# Reading a nanobody interface around Trp71

Trp71 is the residue to notice first. It sits on a helix of the target, a TIGR03792 family protein from Erysipelotrichales, and offers a broad aromatic surface with acidic Glu38 nearby. Further along the helical face come Glu76, Ile79, His80 and His83, while Leu14 and Tyr16 lie on neighbouring strands.

The binder is a nanobody, numbered sequentially along the chain shown. Every structure and every outcome below is computed, not measured, and whether any design really binds is unknown.

Target sequence: MYKTYQHPQLLEILTYEVDEEYRKEYLKMDHEVWSLGESKFPGYIGKDTWISKTYPNQITHIIYWESKAAWDSIPESVIHRLHAEADQRVPKDKIKRICAYHLENELQKIIEYRNDCQLYDADDEKDC

Starting nanobody: QVQLQESGGGLVQPGGSLRLSCAASGSTISRYSIGWYRQAPGKQREPVAISYSNGDTEYAEPVKGRFTISRDNAQNKVYLQMNSLKPEDTAVYYCWLFRRRPAFDSWGQGTQVTVSS

Predicted complex (target, then binder):
């Protein structure tokens, strides 16, 4: 039996720029290190990854969490180990963070509208 | 953006000591985990010491008992006291500010430590 979550209370939206020569390895590393590593913890729902044809070096992740508390609950020691593992695959100086948002607090999906993701910024991760 | 600058490296004889410093600007460090990495020639970069945001510390096995990480939140600095240095500690030492997600601006440019007779 598996847990069914009806809707997230946090969307984490990240856009990175990765040089062409690292792009394929970045995608593999992101799945194998970050997605698999975080999916073991309660409250991780899922992740969509998008690549723009117009800006093909830019990779956008939309990560769905049950809540901000779930996002915050992963121990720092785990996050540090994930960083160390990721850096061995694609060094951090090859990954430029363009944008980081948290869309949170009693989220409501408007099916007929495309919402602008600039409604709220994450605390110390406000880059947009 | 946060900018990090390492200092305090140099040439020292085996058994000697050095104190590395990491100065941060652009944000306060009190809410972040901050640590030190090192990279020896021909080797992968490896973690050395981490000061977690909750006050806990963690050390790599080869440096336990010899290195001490500490903070000065008022001056926005982190230190690495390195005692009983060995030739194997020779590396470029990097300070990095731990973010939940990777960021290019979360680590410094490095300071060279050389331990030789």
């Amino acid at each position: 039996m598996y847990k069914t979550y009806q809707h997230p209370q946090l969307l984490e939206i990240l856009t990175y720029e990765v040089d062409e020569e690292y792009r394929k390895e970045y995608l593999k590393m992101d799945h194998e290190v970050w997605s698999l590593g975080e999916s073991k913890f309660p409250g991780y729902i899922g992740k969509d990854t998008w690549i723009s044809k117009t800006y093909p070096n830019q990779i956008t992740h939309i990560i769905y969490w049950e809540s901000k508390a779930a996002w915050d609950s992963i121990p720092e020691s785990v996050i540090h180990r994930l960083h160390a593992e990721a850096d061995q695959r694609v060094p951090k100086d090859k990954i430029k963070r363009i944008c980081a948002y948290h869309l949170e607090n009693e989220l409501q999906k408007i099916i007929e509208y495309r919402n602008d993701c600039q409604l709220y910024d994450a605390d110390d991760e406000k880059d947009c | 953006q946060v900018q990090l600058q390492e200092s305090g490296g140099g040439l020292v004889q085996p058994g000697g000591s050095l104190r590395l410093s990491c100065a941060a600007s652009g944000s306060t460090i009190s809410r972040y985990s901050i640590g030190w990495y090192r990279q020896a020639p021909g080797k992968q970069r490896e973690p050395v010491a981490i000061s977690y945001s909750n006050g806990d510390t963690e050390y790599a096995e080869p440096v336990k008992g010899r290195f001490t990480i500490s903070r000065d939140n008022a001056q926005n600095k982190v230190y690495l006291q390195m005692n009983s240095l060995k030739p194997e500690d020779t590396a470029v030492y990097y300070c990095w500010l731990f973010r939940r997600r990777p960021a290019f601006d979360s680590w410094g440019q490095g300071t060279q430590v050389t331990v030789s007779s």

In the starting model, the binder's Arg100 in CDR3 packs on Trp71 and Ile79 and forms a salt bridge with Glu38. CDR2 meets Glu76, Ser77 and His80. Each design below changes the incumbent, the best design so far, and replaces it only if it is predicted to bind better.

## Arg31 to Asn

What follows when Arg31, in CDR1, loses its charge and becomes the shorter Asn?

The mutation is predicted to be deleterious, so the starting design remains the incumbent. Arg31 makes only slight contact with the target's Asp124, and the model gives Asn31 no reliable placement. Losing a positive charge near an acidic residue may contribute, but so slight a contact explains little.

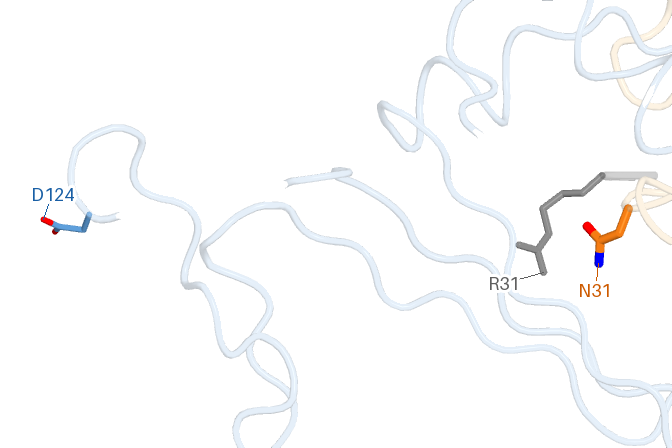
Close-up of Arg31 to Asn near the target's Asp124, with the old side chain gray, the new one orange and the target blue. Dashes in these pictures mark polar contacts in a single prediction; the text follows the consensus of the predictions, so the two can differ.

## Pro102 to Leu

Pro102, in CDR3, packs on the target's Trp34 and His83. How does Leu compare there?

This design is expected to be a stronger binder and becomes the incumbent. The binder shifts on the target, and Leu102 packs on Ala100 instead. Arg99 gains a salt bridge with Asp72, while Arg100 loses its one with Glu38 and Arg101 its one with Glu12. With contacts both won and lost, the model doesn't single out a cause.

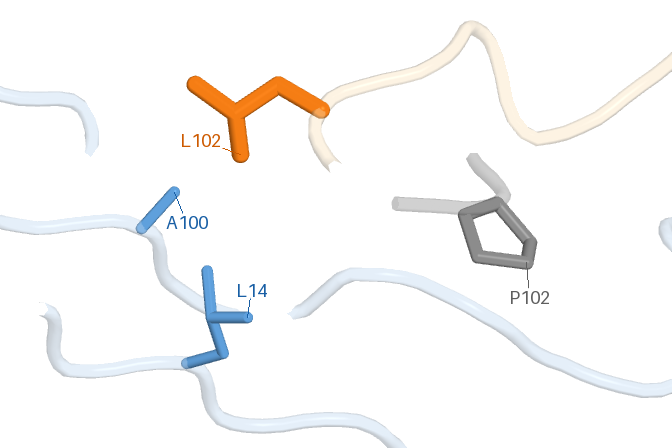
Close-up of Pro102 to Leu with the target's Leu14 and Ala100, the old binder laid onto the new pose.

## Arg101 to Ser

In the new incumbent, Arg101 of CDR3 packs on the target's Leu14 and Trp34, hydrogen-bonds to Tyr26 and pairs with Asp30, though it also lies near the like-charged Lys47. Can small, polar Ser stand in?

The predicted effect is negative, and the incumbent stays. Ser101 has no dependable position in the model. A likely reason is size: Ser is too short to replace the contacts of a long side chain.

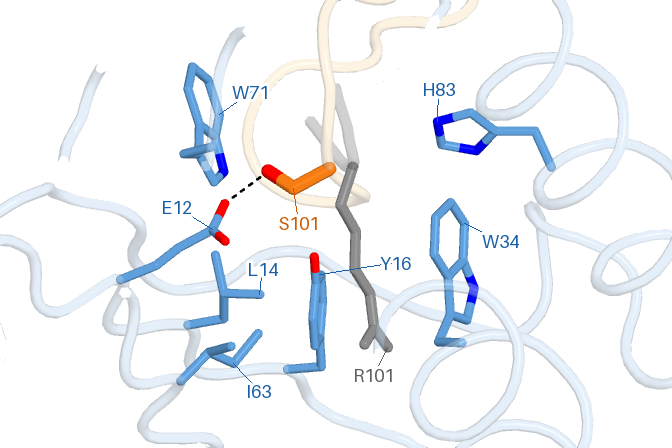
Close-up of Arg101 to Ser with the target's Glu12, Leu14, Tyr16, Trp34, Ile63, Trp71 and His83.

## Ser33 to Met

Ser33, in CDR1, lightly touches the target's Glu76. What does a longer, nonpolar Met do?

It is expected to enhance affinity, and the design carrying it becomes the incumbent. Met33 packs on Glu76, Ile79 and His80, probably helped by its greater nonpolar surface. Elsewhere, Arg45 gains a salt bridge with Asp87 and Arg100 regains its bridge to Glu38, while Phe98 gives up its packing on Ile79.

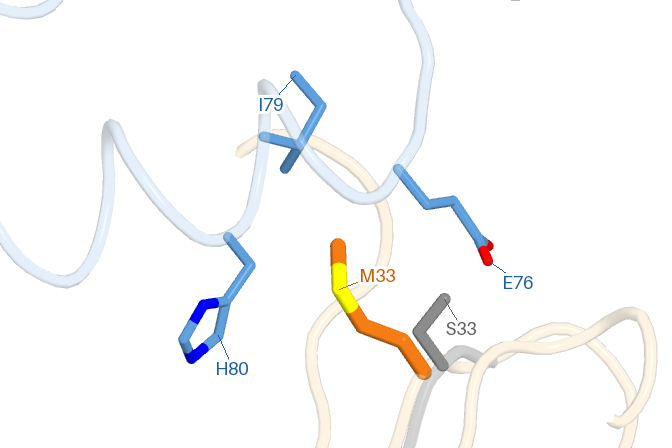
Close-up of Ser33 to Met beside the target's Glu76, Ile79 and His80.

## Asp105 to Glu

Asp105 lies near the end of CDR3, close to the target's Lys92. Does a slightly longer acid change anything?

The mutation is predicted to be neutral, and the incumbent is kept. Both side chains make only marginal contact with Lys92. The charge is the same, and the added length brings no new contact in this setting.

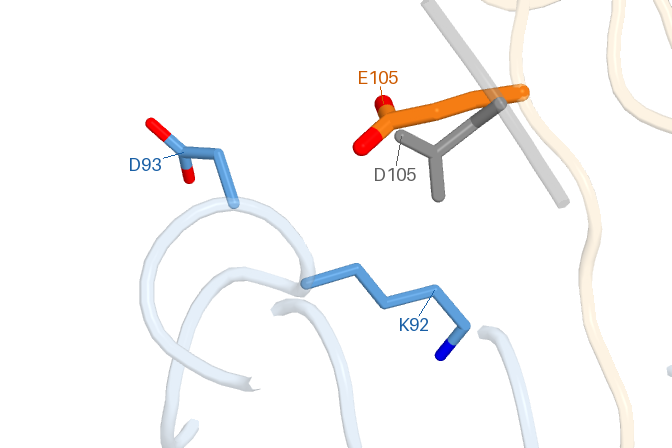
Close-up of Asp105 to Glu near the target's Lys92 and Asp93.

## Trp96 to Thr, Arg101 to Tyr and Phe104 to Trp

What if three CDR3 residues change together: Trp96, which has no lasting target contact here, Arg101, and Phe104, which packs on the target's Arg97?

The result is a predicted loss, so the incumbent stands. Thr96 also lacks a lasting contact. Tyr101 packs on Leu14 and Ala100 but gives up Arg101's pairing with Asp30, and Trp104 moves to Asp87 and Lys92. Arg99 loses its salt bridge with Asp72. The loss cannot be pinned on any one of the three.

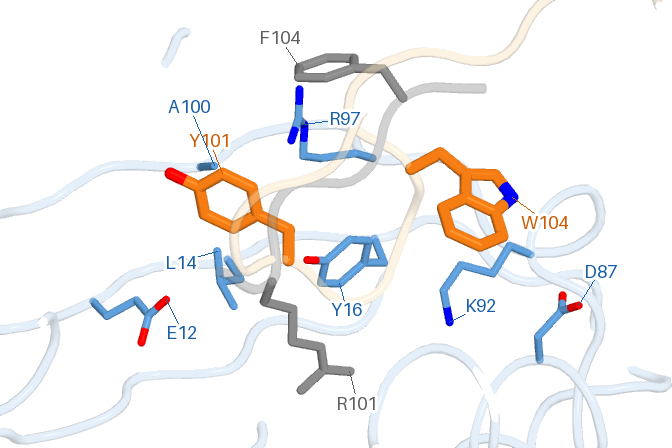
Close-up of Arg101 to Tyr and Phe104 to Trp with the target's Glu12, Leu14, Tyr16, Asp87, Lys92, Arg97 and Ala100.

## Met33 to Ser, Arg100 to Gly and Leu102 to Tyr

How does the incumbent respond when Met33 returns to Ser, Arg100 loses its side chain to Gly, and Leu102 becomes Tyr?

This design is expected to be a much weaker binder and is not carried forward. Ser33 keeps only a hydrogen bond to Glu76. Gly100 keeps its backbone hydrogen bond to His83 but loses everything Arg100's side chain held at Glu38, Trp71 and Ile79. Tyr102 packs on Leu14 and Ala100, and the whole pose shifts. The missing Arg side chain probably matters, though the three mutations are not separated.

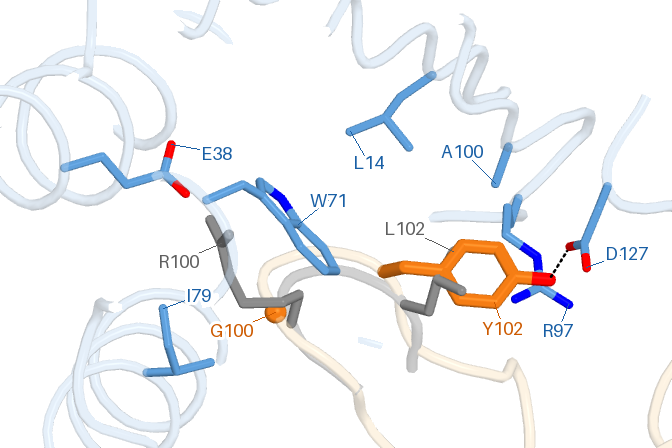
Close-up of Leu102 to Tyr and Arg100 to Gly with the target's Leu14, Glu38, Trp71, Ile79, Arg97, Ala100 and Asp127.

## Arg101 to Leu, Ala103 to His and Asp105 to Glu

What happens when CDR3 takes a nonpolar Leu101, an aromatic His103 and the longer acid Glu105 at once?

The predicted effect is positive, and this design becomes the incumbent. The pose shifts: Leu101 packs on Trp71 and His102, leaving Arg101's polar partners behind. His103 packs on Leu14 and Trp34 and hydrogen-bonds to Tyr16. Glu105 now forms a salt bridge with Lys92 and a hydrogen bond to His83. Since Glu105 alone is neutral in the earlier pose, its value may depend on the company it keeps, but the credit belongs to the set.

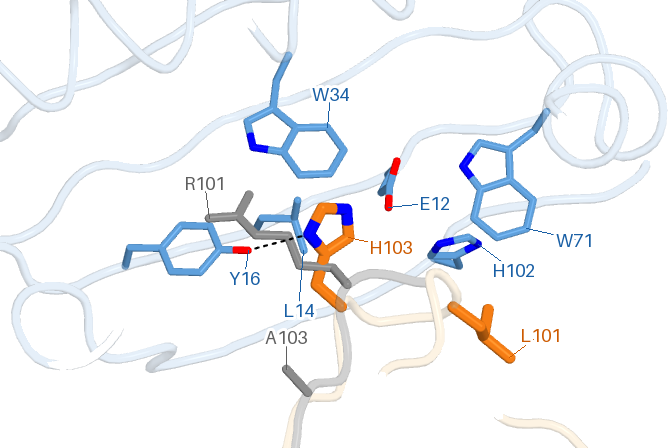
Close-up of Arg101 to Leu and Ala103 to His with the target's Glu12, Leu14, Tyr16, Trp34, Trp71 and His102, the old binder laid onto the new pose.

## Ile50 to Leu

Ile50, in CDR2, packs on the target's His80. Is its isomer Leu an equal substitute?

It is expected to reduce affinity, and the incumbent remains. Leu50 still packs on His80, so its own contact doesn't explain the result. The framework's Tyr37 loses its hydrogen bond to His83, and Gln44 loses one to the backbone of Gln88. Side-chain shape may be what differs, as size and polarity hardly do.

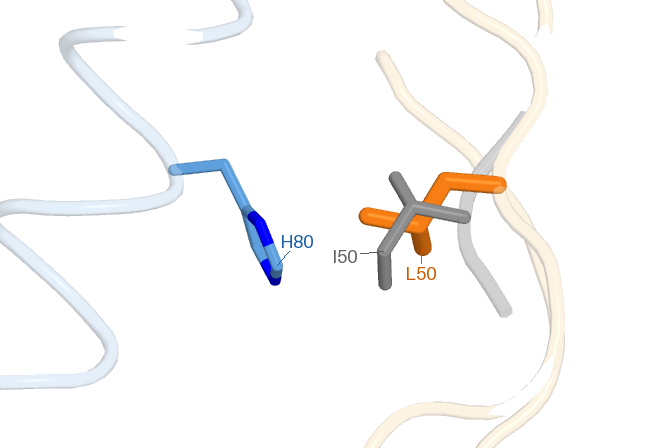
Close-up of Ile50 to Leu against the target's His80.

## Leu101 to Ala

How much of Leu101's side chain, resting on the target's Trp71 and His102, is needed?

Trimming it to Ala gives a predicted loss, and the incumbent stays. Ala101 still reaches Trp71 but not His102, most simply because it is smaller. Framework contacts at His83, Gln88 and Asp87 also disappear, while His103 gains a hydrogen bond to Glu12.

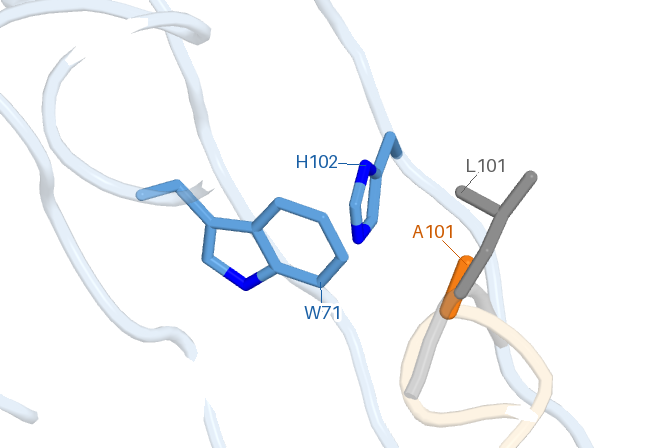
Close-up of Leu101 to Ala with the target's Trp71 and His102.

## Tyr52 to Trp, Glu58 to Trp and Glu105 to Gln

Can CDR2 take two Trp residues, at 52 and 58, while Glu105 gives up its charge to become Gln?

This combination is predicted to be strongly deleterious, leaving the incumbent in place. None of the three new side chains is placed with confidence. Gln105 cannot form Glu105's salt bridge with Lys92, a plausible part of the loss, but the design doesn't isolate it.

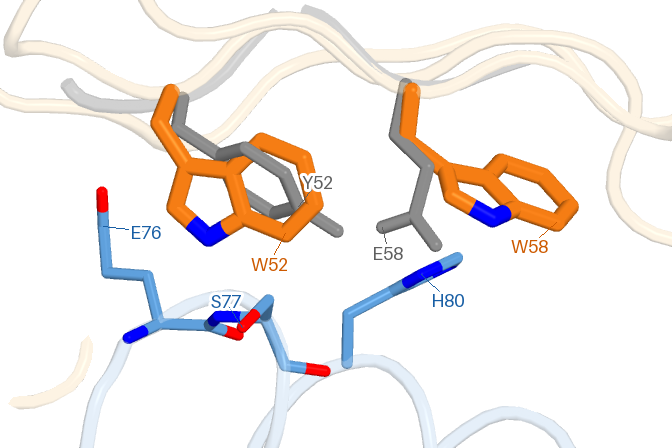
Close-up of Tyr52 to Trp and Glu58 to Trp near the target's Glu76, Ser77 and His80, the variant laid onto the earlier design's pose.

## Ile50 to Tyr, Arg100 to Leu and Glu105 to Leu

What if Ile50 becomes the larger Tyr, while Arg100 and Glu105 both become uncharged Leu?

A large predicted loss follows, and the incumbent is retained. The model cannot settle any of the new side chains. Leu at 100 and 105 cannot make the salt bridges to Glu38 and Lys92, which probably hurts, but the share of each mutation is unknown.

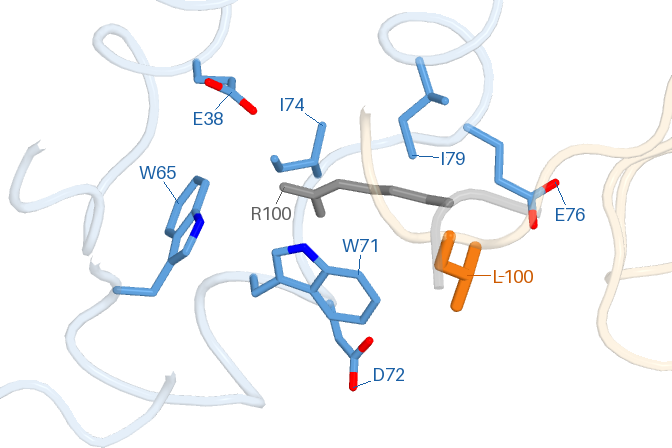
Close-up of Arg100 to Leu with the target's Glu38, Trp65, Trp71, Asp72, Ile74, Glu76 and Ile79.

## Tyr52 to Trp

Tested alone, does Trp52 serve as well as Tyr52, which packs on the target's Glu76, Ser77 and His80 and hydrogen-bonds to His80?

It is expected to be a much weaker binder, so the incumbent holds. Trp52 packs on the same three residues but lacks the hydrogen bond. Met33 also loses its packing on His80, and Tyr37 its bond to His83. The bulkier ring probably disturbs its neighbours.

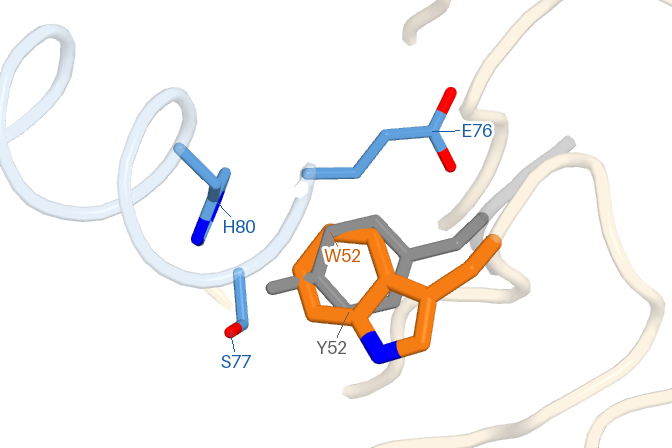
Close-up of Tyr52 to Trp with the target's Glu76, Ser77 and His80.

## Glu58 to Lys

Glu58, in CDR2, only grazes the target's Ser77 and His80. What does reversing its charge do?

The predicted effect is negative, and the incumbent stays. Lys58 has no lasting contact, and the framework loses its links to His83, Gln88 and Asp87. So small a local change doesn't explain why they go.

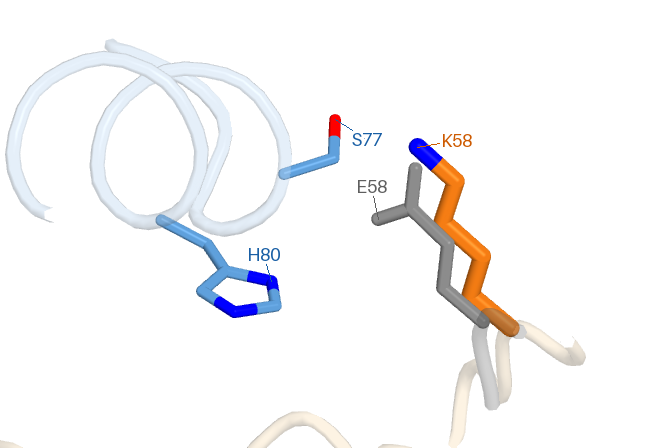
Close-up of Glu58 to Lys near the target's Ser77 and His80.

## Leu102 to Pro

In the present pose, Leu102 packs on the target's Ala100, Tyr101 and His102, and its backbone hydrogen-bonds to Arg97. Can Pro return here?

The mutation is predicted to be deleterious, and the incumbent is unchanged. Pro102 holds none of these contacts, whose loss is the likeliest reason. His103 turns to Arg97, abandoning Leu14, Tyr16 and Trp34.

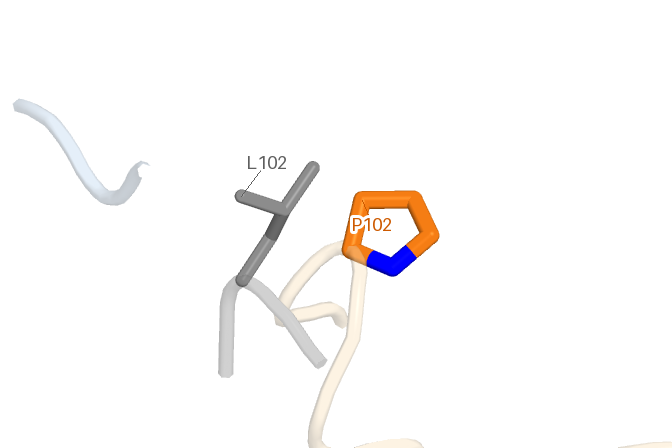
Close-up of Leu102 to Pro, the old binder laid onto the new pose, with no target residue close enough to be drawn.

## Phe104 to Gln

Phe104, in CDR3, lightly touches the target's Arg97. Does a polar Gln do the same job?

It is expected to be a weaker binder, and the incumbent remains. Gln104 touches Arg97 just as lightly, so the direct contact offers no explanation. The framework again loses its links to His83, Gln88 and Asp87, and Glu105 comes near the like-charged Asp87.

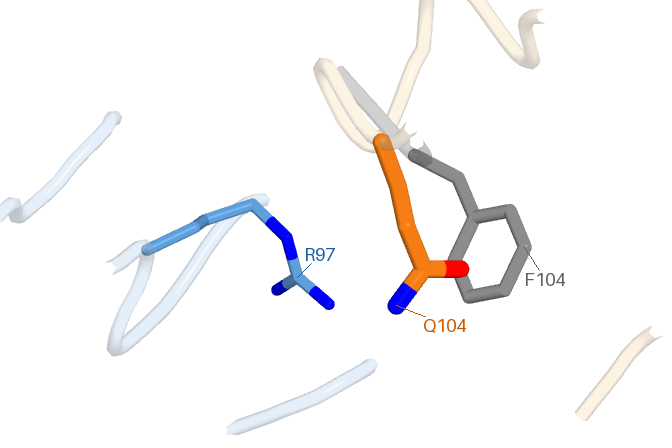
Close-up of Phe104 to Gln near the target's Arg97.

## Met33 to Gly

What remains if Met33 gives up its side chain entirely?

Affinity is expected to fall, and the incumbent stays. Gly33 keeps only a backbone hydrogen bond to Glu76. Phe98 now packs on Glu76 and His80, but this apparently doesn't make up for the lost nonpolar surface.

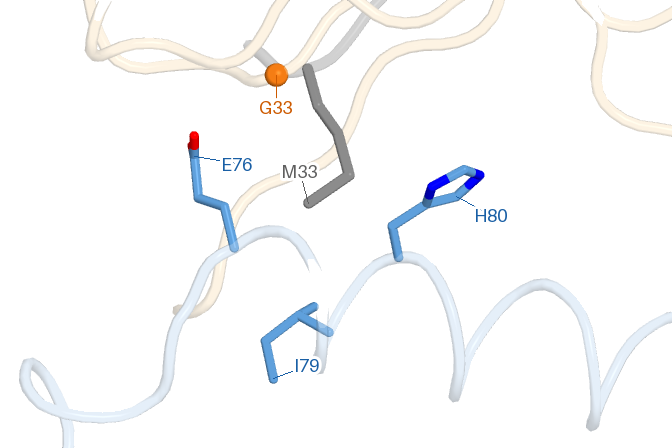
Close-up of Met33 to Gly with the target's Glu76, Ile79 and His80.

## The best design and what the target wants

The best design carries Met33, Leu101, Leu102, His103 and Glu105. It is predicted to bind far better than the starting nanobody, with moderate confidence in its modelled interface.

Final nanobody: QVQLQESGGGLVQPGGSLRLSCAASGSTISRYMIGWYRQAPGKQREPVAISYSNGDTEYAEPVKGRFTISRDNAQNKVYLQMNSLKPEDTAVYYCWLFRRLLHFESWGQGTQVTVSS

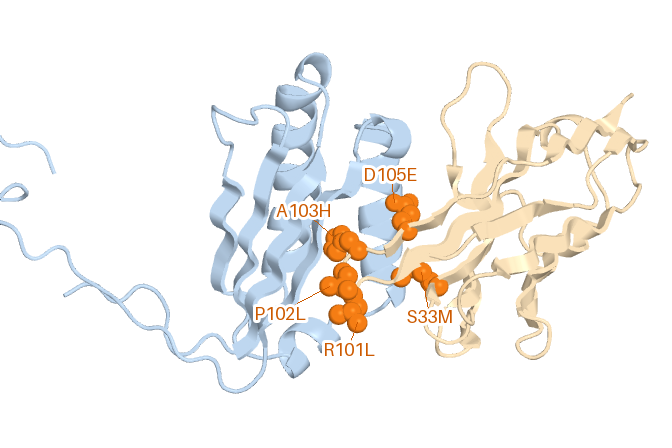
The whole final complex, target pale blue and binder pale orange, with side chains that differ from the start as orange spheres.

The predictions favor a long, nonpolar side chain at 33, where Met covers Ile79 and His80 and Gly does worse. At 52 they favor Tyr, which combines packing with a hydrogen bond to His80; Trp alone is costly. Ile suits 50 better than Leu, although the contacts don't show why.

In CDR3, Leu is favored over Pro at 102 in both poses tested. At 101, Leu over Trp71 and His102 does better than Ala, but its advantage over Arg is seen only alongside His103 and Glu105. Arg100 looks well matched to Glu38 and Trp71, and Glu105 to Lys92. The designs that remove their charges fare far worse, but always with other mutations, so these two lessons are tentative.

What the predictions advise against is trimming side chains at 33 or 101, enlarging Tyr52, or reversing the charge of Glu58. Light contact is no licence to change a residue either: Glu58 and Phe104 barely meet the target, yet replacing them with Lys and Gln is predicted to weaken binding.